Nanobody mutations against a Steroidobacteraceae monooxygenase

A tryptophan stands out on the helical surface where this nanobody sits, among leucines, phenylalanines and a scattering of polar residues. The target is an antibiotic biosynthesis monooxygenase from a Steroidobacteraceae bacterium, possibly just one domain of it. Every structure and outcome here is a computed prediction, with no measured affinity behind it.

Target sequence: MYRIVWEYDVRPEQITQFEQVYSSEGLWAQFFRNSADYIGTELFRATGETRRYITLDRWRSRAAYEAFRKTFAADYAHLDEWCERLVEHERTLGVTDDGKD

Starting nanobody: QVQLQESGGGLVQAGESLRLSCAASGGTSSIYAMGWFRQAPGKEREFVASIEPSYEITYAMDFVKGRFTISRDNSKNTLYLQMNSLKPEDTAVYYCAAGNRVLFRDREELVDYWGQGTQVTVSS

Predicted starting complex, target first:
């Protein structure tokens, strides 16, 4: 299992749309479903925060994630650019890889 | 079953405009990508432009950027391609396409539904 953790500072006026787009059934999740090796995304709001969010993306392996990023690179970049309207800042908090499916 | 029907093709002079339409019907609630492909005589079918219908996120290839605009109506069942400053090299059969997956730069093998095509001919 390969896991990727992201953190977001969301623009206040965009919180509702951000939650829709980044939810487990949202636009990113539906885009990632182009890969059979995508498992799912969970969206969390940081405790005591109104605009700070975390996503946990789960993939069967690092190789599967990297293959997806290569195959759909143009699509990923285009969606990521559009999503800049929703967030003030985003960063990777880290990755974990337990080597299990 | 999803059905796509194009209209608006025809013969025009270079520099003129056309607007293509694509009406979608049947099972359309599961469509997450719509777009246009074209096939010129003697060439492979090529991707032109797409739209993600929920947020209206558009993508267009560089060879038509600035001249063609993809859009859809408020009912979400009709797709448009506004083609301005037409050139003879834009002569092709234009196909409406739709898919059940979120994609922006589509490929022929990833399209789930095709229209029958509409001819656009641009004379010099």
């Amino acid at each position: 299992m390969y896991r990727i953790v992201w953190e977001y500072d969301v623009r206040p006026e965009q919180i509702t749309q951000f939650e829709q787009v980044y939810s487990s059934e949202g636009l990113w999740a539906q885009f990632f479903r182009n890969s059979a090796d995508y498992i799912g995304t969970e969206l969390f709001r940081a405790t005591g925060e109104t605009r700070r969010y975390i996503t946990l993306d789960r993939w069967r392996s690092r190789a599967a994630y990297e293959a997806f990023r290569k195959t759909f690179a143009a699509d990923y970049a285009h969606l990521d650019e559009w999503c800049e309207r929703l967030v003030e800042h985003e960063r990777t908090l880290g990755v974990t890889d337990d080597g299990k499916d | 079953q999803v059905q796509l029907q194009e209209s608006g093709g025809g013969l025009v002079q270079a520099g003129e405009s056309l607007r293509l339409s694509c009406a979608a019907s049947g099972g359309t609630s599961s469509i997450y990508a719509m777009g246009w492909f074209r096939q010129a005589p003697g060439k492979e079918r090529e991707f032109v432009a797409s739209i993600e219908p929920s947020y209206e996120i558009t993508y267009a290839m560089d060879f038509v950027k600035g001249r063609f605009t993809i859009s859809r109506d408020n009912s979400k069942n009709t797709l448009y391609l506004q083609m301005n400053s037409l050139k003879p090299e834009d002569t092709a059969v234009y196909y409406c396409a739709a898919g059940n997956r979120v994609l922006f730069r589509d490929r022929e093998e990833l399209v789930d539904y095709w229209g029958q095509g509409t001819q656009v001919t641009v004379s010099s």

Numbering is sequential along each chain, not by an antibody scheme. At the start, the binder's CDR2 loop lies against target Q17, V21, L27, H78 and W82, while CDR3 runs from target L27 and N34 across to D75 and L79. All mutations are in the binder, and each mutant is compared with the parent, the best design so far.

1. Y32→K, S54→E and Y55→F. Y32 in CDR1 grazes target Q30. In CDR2, S54 has no steady contact, and Y55 packs on target Q17, V21, L27 and W82. Here the mutations raise predicted binding, and the mutant becomes the parent. F55 keeps those partners and adds target Q20, while K32 and E54 only brush Q30. Binder F104 and R107 gain packing on target F31 and F72, respectively. Dropping a hydroxyl may suit the largely nonpolar patch under position 55, but the credit cannot be divided.

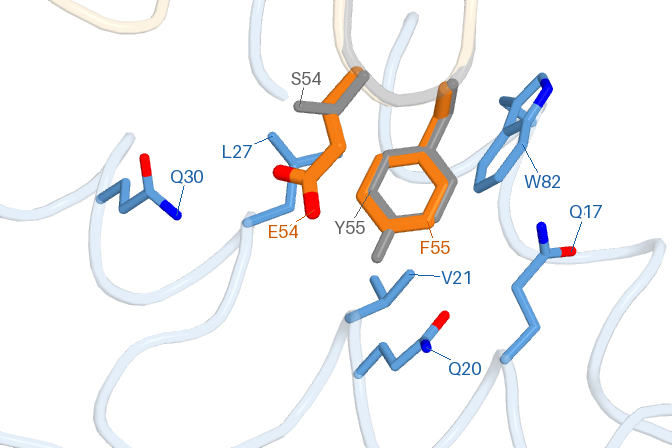
Y55→F and S54→E, with old side chains gray, new ones orange, and target Q17, Q20, V21, L27, Q30 and W82 blue. Only one of the repeated predictions is pictured each time, with dashes for its possible hydrogen bonds; some don't hold up in repeat predictions, and the text doesn't count them.

2. G99→L. This CDR3 glycine has no steady target contact. By the model's reckoning, the variant is a stronger binder than the parent, and it is carried forward. L99 has no steady contact either, but binder R101 gains a hydrogen bond to target N34, and L103 packs on F31 and N34, while F104 leaves F31. Replacing a flexible glycine may steady the loop from its base.

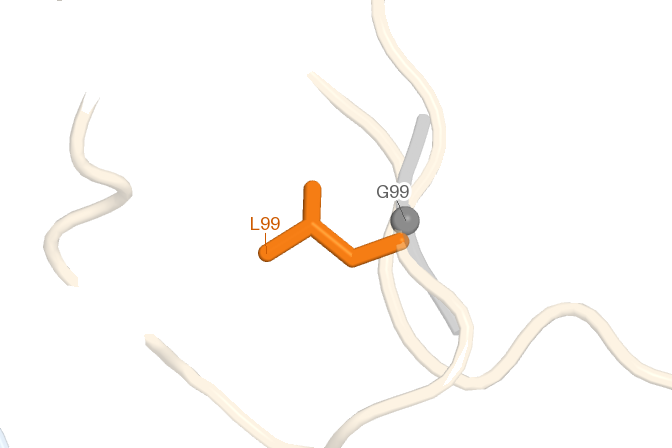
G99→L, with no target residue close enough to draw.

3. V102→S. This CDR3 valine packs on target L27, Q30 and F31, and its backbone hydrogen-bonds to N34. The mutation is expected to weaken binding greatly. The mutant has no reliable docked structure. Serine is smaller and polar, and probably cannot cover the leucine and phenylalanine as valine does.

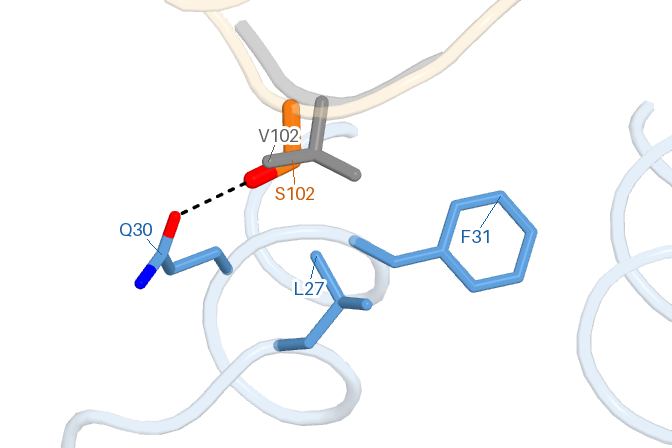
V102→S beside target L27, Q30 and F31.

4. I57→L, Y59→G and V102→T. In CDR2, I57 rests on target W82 and Y59 on H78; V102 covers L27, Q30 and F31. Predicted annotation for the set: strongly affinity-reducing. L57 still meets W82, but G59 hardly reaches H78. T102 gains a hydrogen bond to target Q30 and leaves L27, and binder R101 loses its bond to N34. The new bond apparently fails to repay the lost packing, though no single mutation can be blamed.

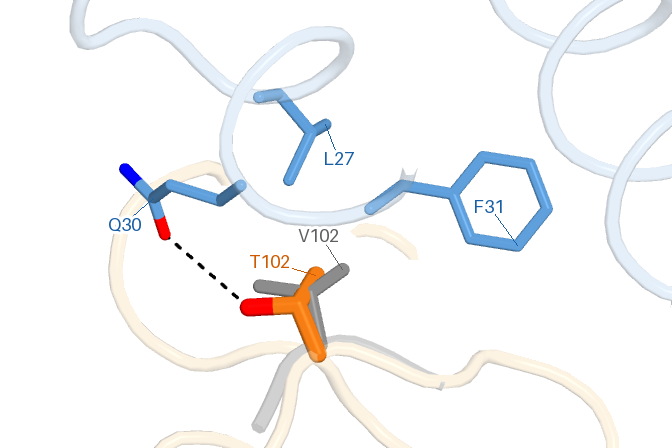
V102→T beside target L27, Q30 and F31.

5. R105→K. This CDR3 arginine packs on target A74 and bonds to D75 through its backbone. The mutation renders the binder neither more nor less potent in the prediction, so the parent stays. K105 keeps the backbone bond and gives up A74, suggesting that this packing is dispensable and another long, flexible cation will do.

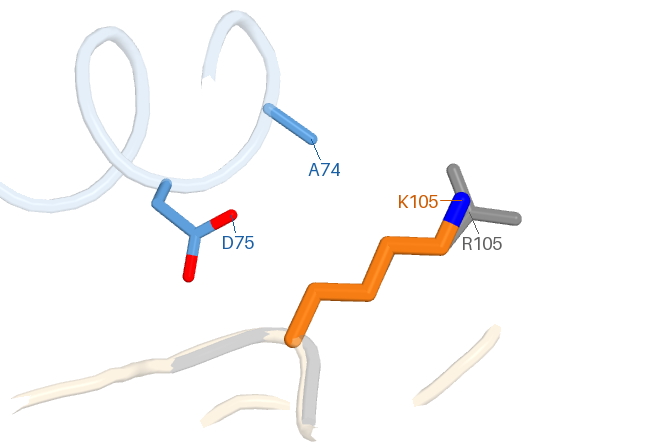
R105→K near target A74 and D75.

6. T58→S, L103→A and F104→I. The T58 backbone bonds to target H78, L103 packs on F31, N34 and F72, and F104 packs on D75, H78 and L79 with a backbone bond to D75. Here the mutations sharply lower predicted binding. S58 and A103 merely graze the target, I104 keeps only its backbone bond, and binder R101 loses its bond to N34. Binder I57 gains target L79, but shrinking two central hydrophobic side chains probably costs much more.

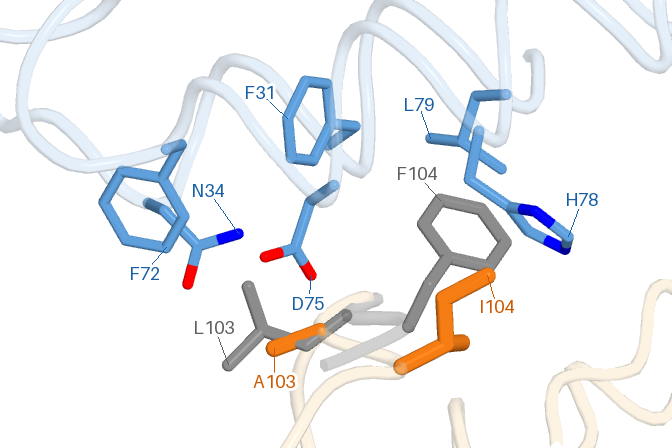
L103→A and F104→I among target F31, N34, F72, D75, H78 and L79.

7. A33→T, E52→T and N100→R. A33 in CDR1 and N100 in CDR3 have no steady contacts, while E52 in CDR2 lies against target L27. By the model's reckoning, this variant is about as good a binder as the parent, which is retained. None of the new residues holds a steady contact, and binder L103 and R105 slip off target F31 and A74. These contacts seem expendable, unless the mutations offset one another.

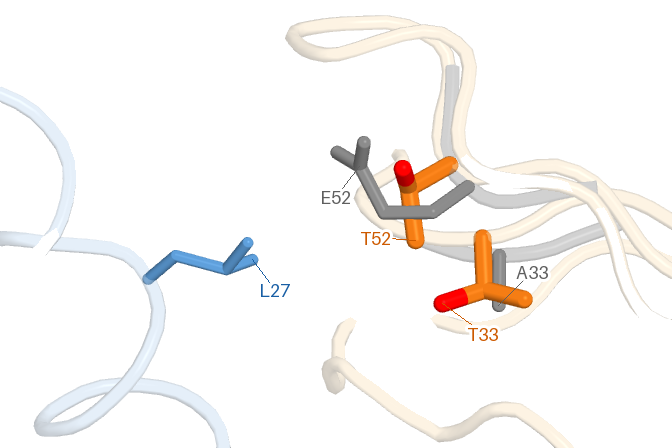
E52→T and A33→T, with target L27.

8. F104→L. The phenylalanine lies on target D75, H78 and L79, with a backbone bond to D75. The mutation is expected to weaken binding substantially. L104 keeps the bond and still reaches H78 and L79, but no longer packs on D75. Hydrophobicity alone seems insufficient; the broad, flat ring probably fits this helix face better.

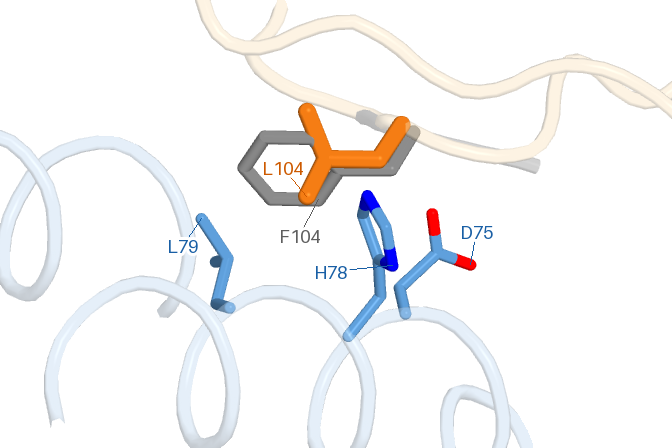
F104→L against target D75, H78 and L79.

9. R105→W. The arginine touches target A74 and makes a backbone bond to D75. Predicted annotation for R105→W: strongly affinity-reducing. W105 preserves both contacts, but binder R101 loses its hydrogen bond to target N34, and R107 its bond to the T71 backbone. Since lysine is tolerated, the rigid bulk may disturb the loop, or positive charge near D75 may be missed.

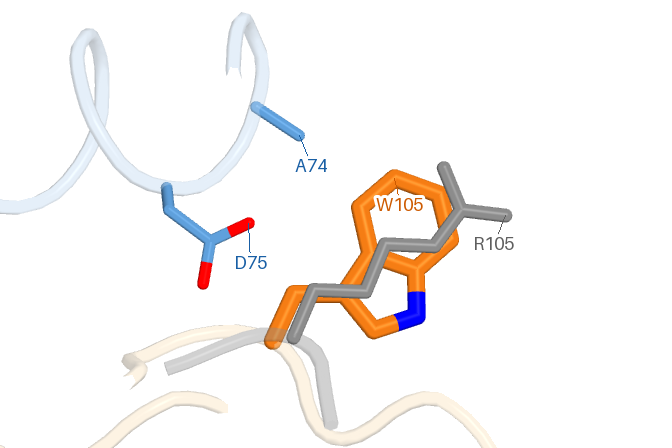
R105→W beside target A74 and D75.

10. K32→S, I57→L and V102→Q. K32 brushes target Q30, I57 packs on W82, and V102 sits on L27, Q30 and F31. The mutations render the binder far less potent at binding, as modelled. No dependable pose emerges. A polar residue at 102 is the likeliest cause, given the serine result, although the other mutations may contribute.

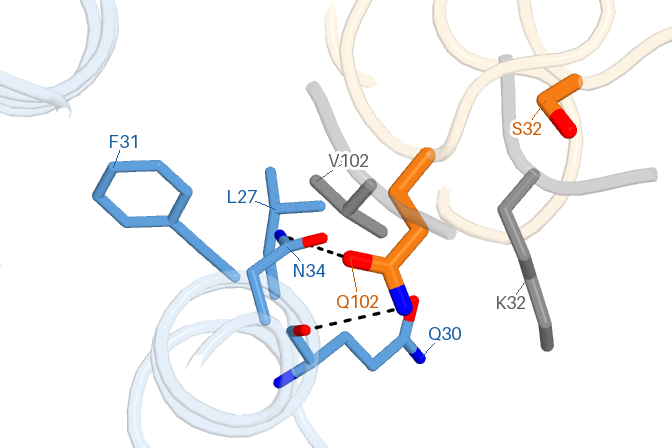
V102→Q and K32→S, with target L27, Q30, F31 and N34.

11. E52→D, Y59→E and R107→V. E52 touches target L27, and Y59 touches H78. R107 in CDR3 forms a salt bridge with target D75, packs on F72 and bonds to the T71 backbone. Here the mutations lower predicted binding steeply. The complex cannot be modelled with confidence. Valine can supply neither of arginine's polar interactions, and a ring is lost from H78, so several causes are plausible.

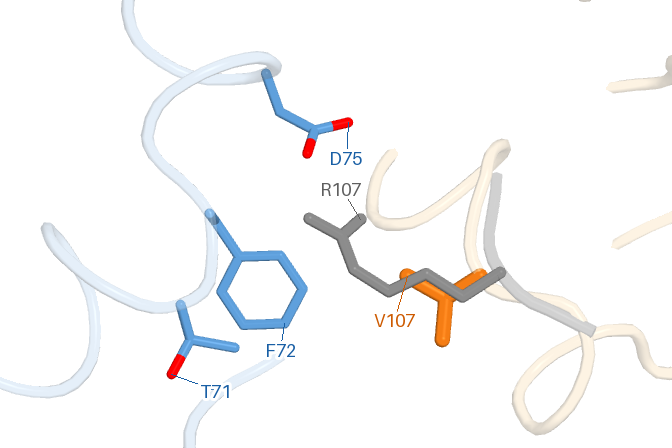
R107→V laid onto the parent's pose, with target T71, F72 and D75.

12. R101→T, R105→K and R107→L. R101 packs on and hydrogen-bonds to target N34, R105 meets A74 and D75, and R107 engages T71, F72 and D75. By the model's reckoning, the variant is a much weaker binder than the parent. Its placement is uncertain. Because K105 is tolerated alone, suspicion falls on the shorter, uncharged residues at 101 and 107.

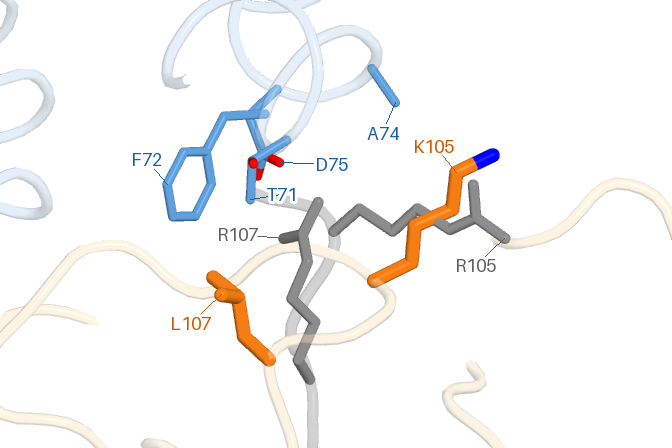
R107→L and R105→K laid onto the parent's pose, with target T71, F72, A74 and D75.

13. L103→F, F104→R and R107→K. L103 contacts target F31, N34 and F72, F104 covers D75, H78 and L79, and R107 pairs with D75. The set is expected to weaken binding severely. The model settles on no trustworthy arrangement. Trading the ring at 104 for a charge may be enough, leaving the other two mutations hard to judge.

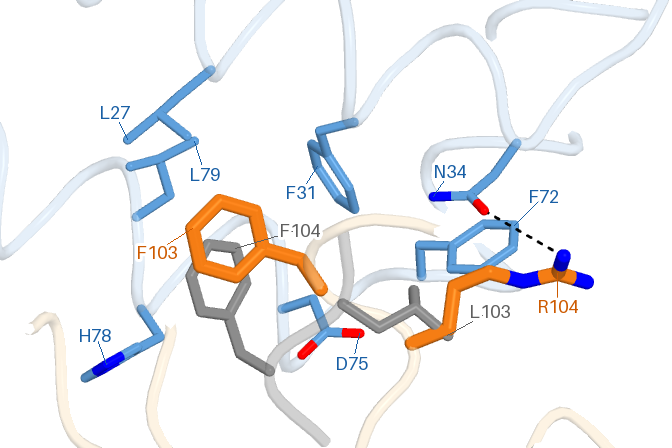
L103→F and F104→R among target L27, F31, N34, F72, D75, H78 and L79.

14. I57→S, Y59→F and R105→Y. The old residues pack on target W82, H78 and A74, respectively. Predicted annotation for the trio: strongly affinity-reducing. The binder shifts. S57 still touches W82, F59 spreads over H78, L79 and W82, and Y105 over A74, D75 and H78. However, binder F55 leaves target Q17 and W82, and T58 loses its bond to H78. The added aromatic packing seems to come at the expense of CDR2's original seating.

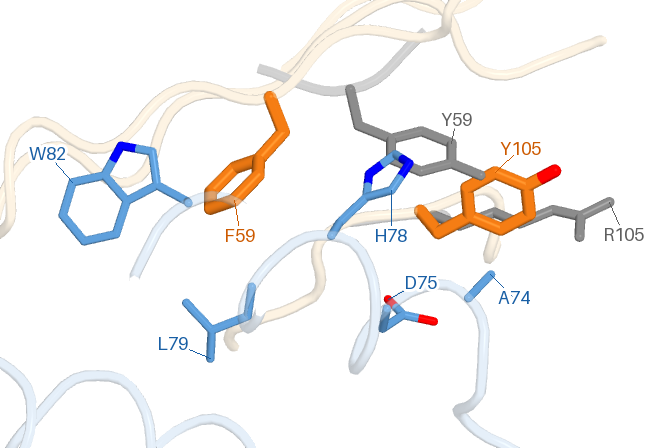
R105→Y and Y59→F, with target A74, D75, H78, L79 and W82.

15. K32→L, A33→T and R105→P. K32 grazes target Q30, A33 has no steady partner, and the R105 backbone bonds to D75. In the prediction, these mutations render the binder far less potent. No credible docking results. Proline lacks a backbone NH and restricts loop shape, so it may break the bond to D75, though it is not tested alone.

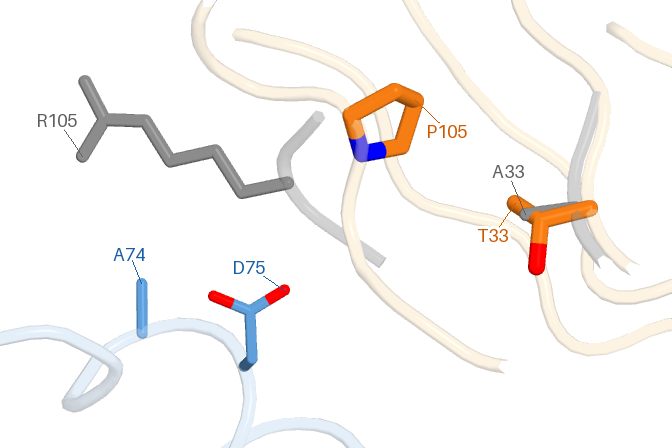
R105→P and A33→T laid onto the parent's pose, with target A74 and D75.

16. E52→F. The glutamate packs on target L27. Here the mutation greatly lowers predicted binding. F52 also packs on L27, so the contacts do not explain the drop. The smaller threonine is tolerated in mutant 7, hinting that a ring is too bulky here.

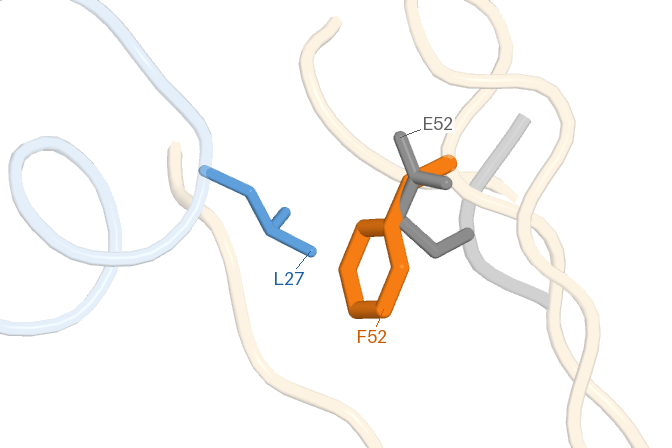
E52→F beside target L27.

17. E52→D, F104→M and R105→K. E52 meets target L27, F104 lies on D75, H78 and L79, and R105 on A74. By the model's reckoning, this variant binds far more weakly than the parent. Its binding mode is unresolved. Methionine may, like leucine, be a poor substitute for the ring, but D52 could also matter.

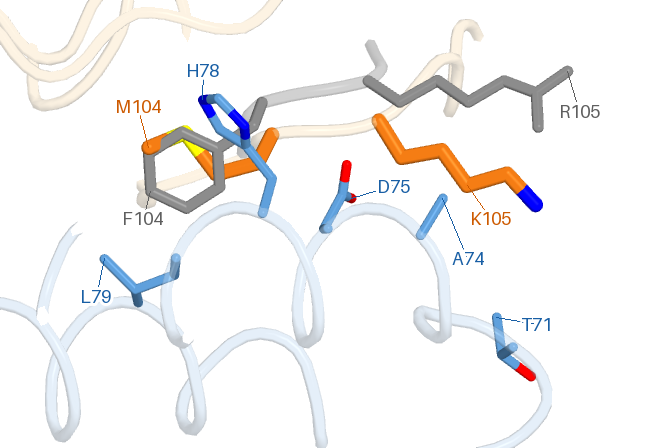
F104→M and R105→K, with target T71, A74, D75, H78 and L79.

18. R107→G. The arginine bonds to the target's T71 backbone, rests on F72 and forms a salt bridge with D75. The mutation is expected to weaken binding. G107 has no steady contact. The loss is clear but milder than for the single mutations at 102 and 104, suggesting that R107 reinforces an interface centered there.

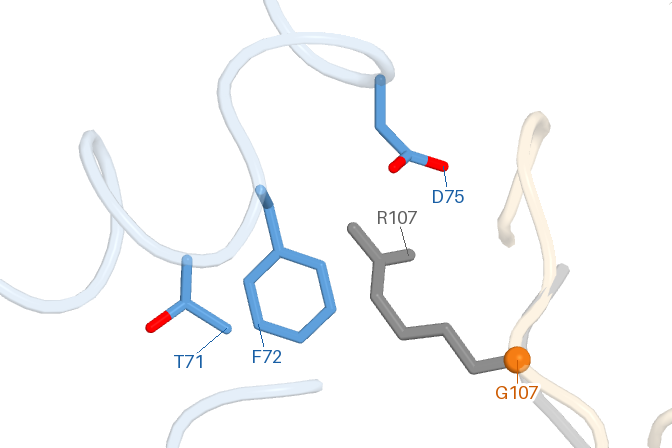
R107→G near target T71, F72 and D75.

19. E54→K, Y59→L and F104→H. E54 skims target Q30, Y59 packs on H78, and F104 on D75, H78 and L79. Predicted annotation for the combination: strongly affinity-reducing. No convincing complex forms in the model. Histidine keeps a ring, but a smaller, more polar one that may suit L79 poorly; the charge reversal and lost tyrosine are also possible causes.

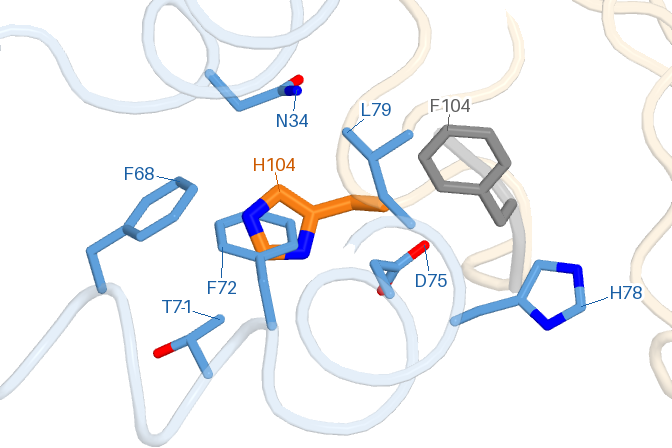
F104→H laid onto the parent's pose, with target N34, F68, T71, F72, D75, H78 and L79.

The best design overall is mutant 2, carrying Y32→K, S54→E, Y55→F and G99→L. Its interface is confidently modelled, and it is predicted to bind far better than the starting nanobody.

Final sequence: QVQLQESGGGLVQAGESLRLSCAASGGTSSIKAMGWFRQAPGKEREFVASIEPEFEITYAMDFVKGRFTISRDNSKNTLYLQMNSLKPEDTAVYYCAALNRVLFRDREELVDYWGQGTQVTVSS

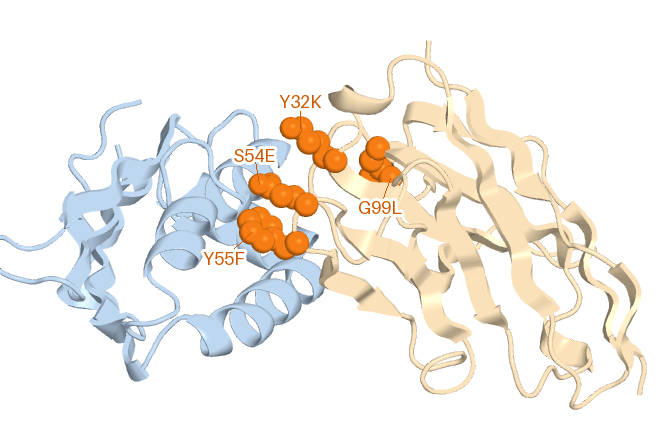
The final complex, with the target pale blue, the binder pale orange, and side chains that differ from the start as orange spheres.

Against this target, the predictions favor a hydrophobic CDR3 center: valine at 102 over target L27 and F31, and phenylalanine at 104 over D75, H78 and L79. Leucine at 103, between target F31 and F72, fits the pattern but is never changed alone. Around this center they favor backbone hydrogen bonds to target N34 and D75, arginine at 107 to pair with D75, arginine or lysine at 105, and leucine over glycine at 99. With less direct evidence, they favor keeping R101 on target N34 and, in CDR2, F55 on V21, L27 and W82, I57 on W82, and T58 and Y59 on H78.

They disfavor polar residues at 102, replacement of the phenylalanine at 104, bulky rings at 52 or 105, and probably proline at 105. New contacts appear to be of little use when they come with a loss of the packing and hydrogen bonds that seat the two loops.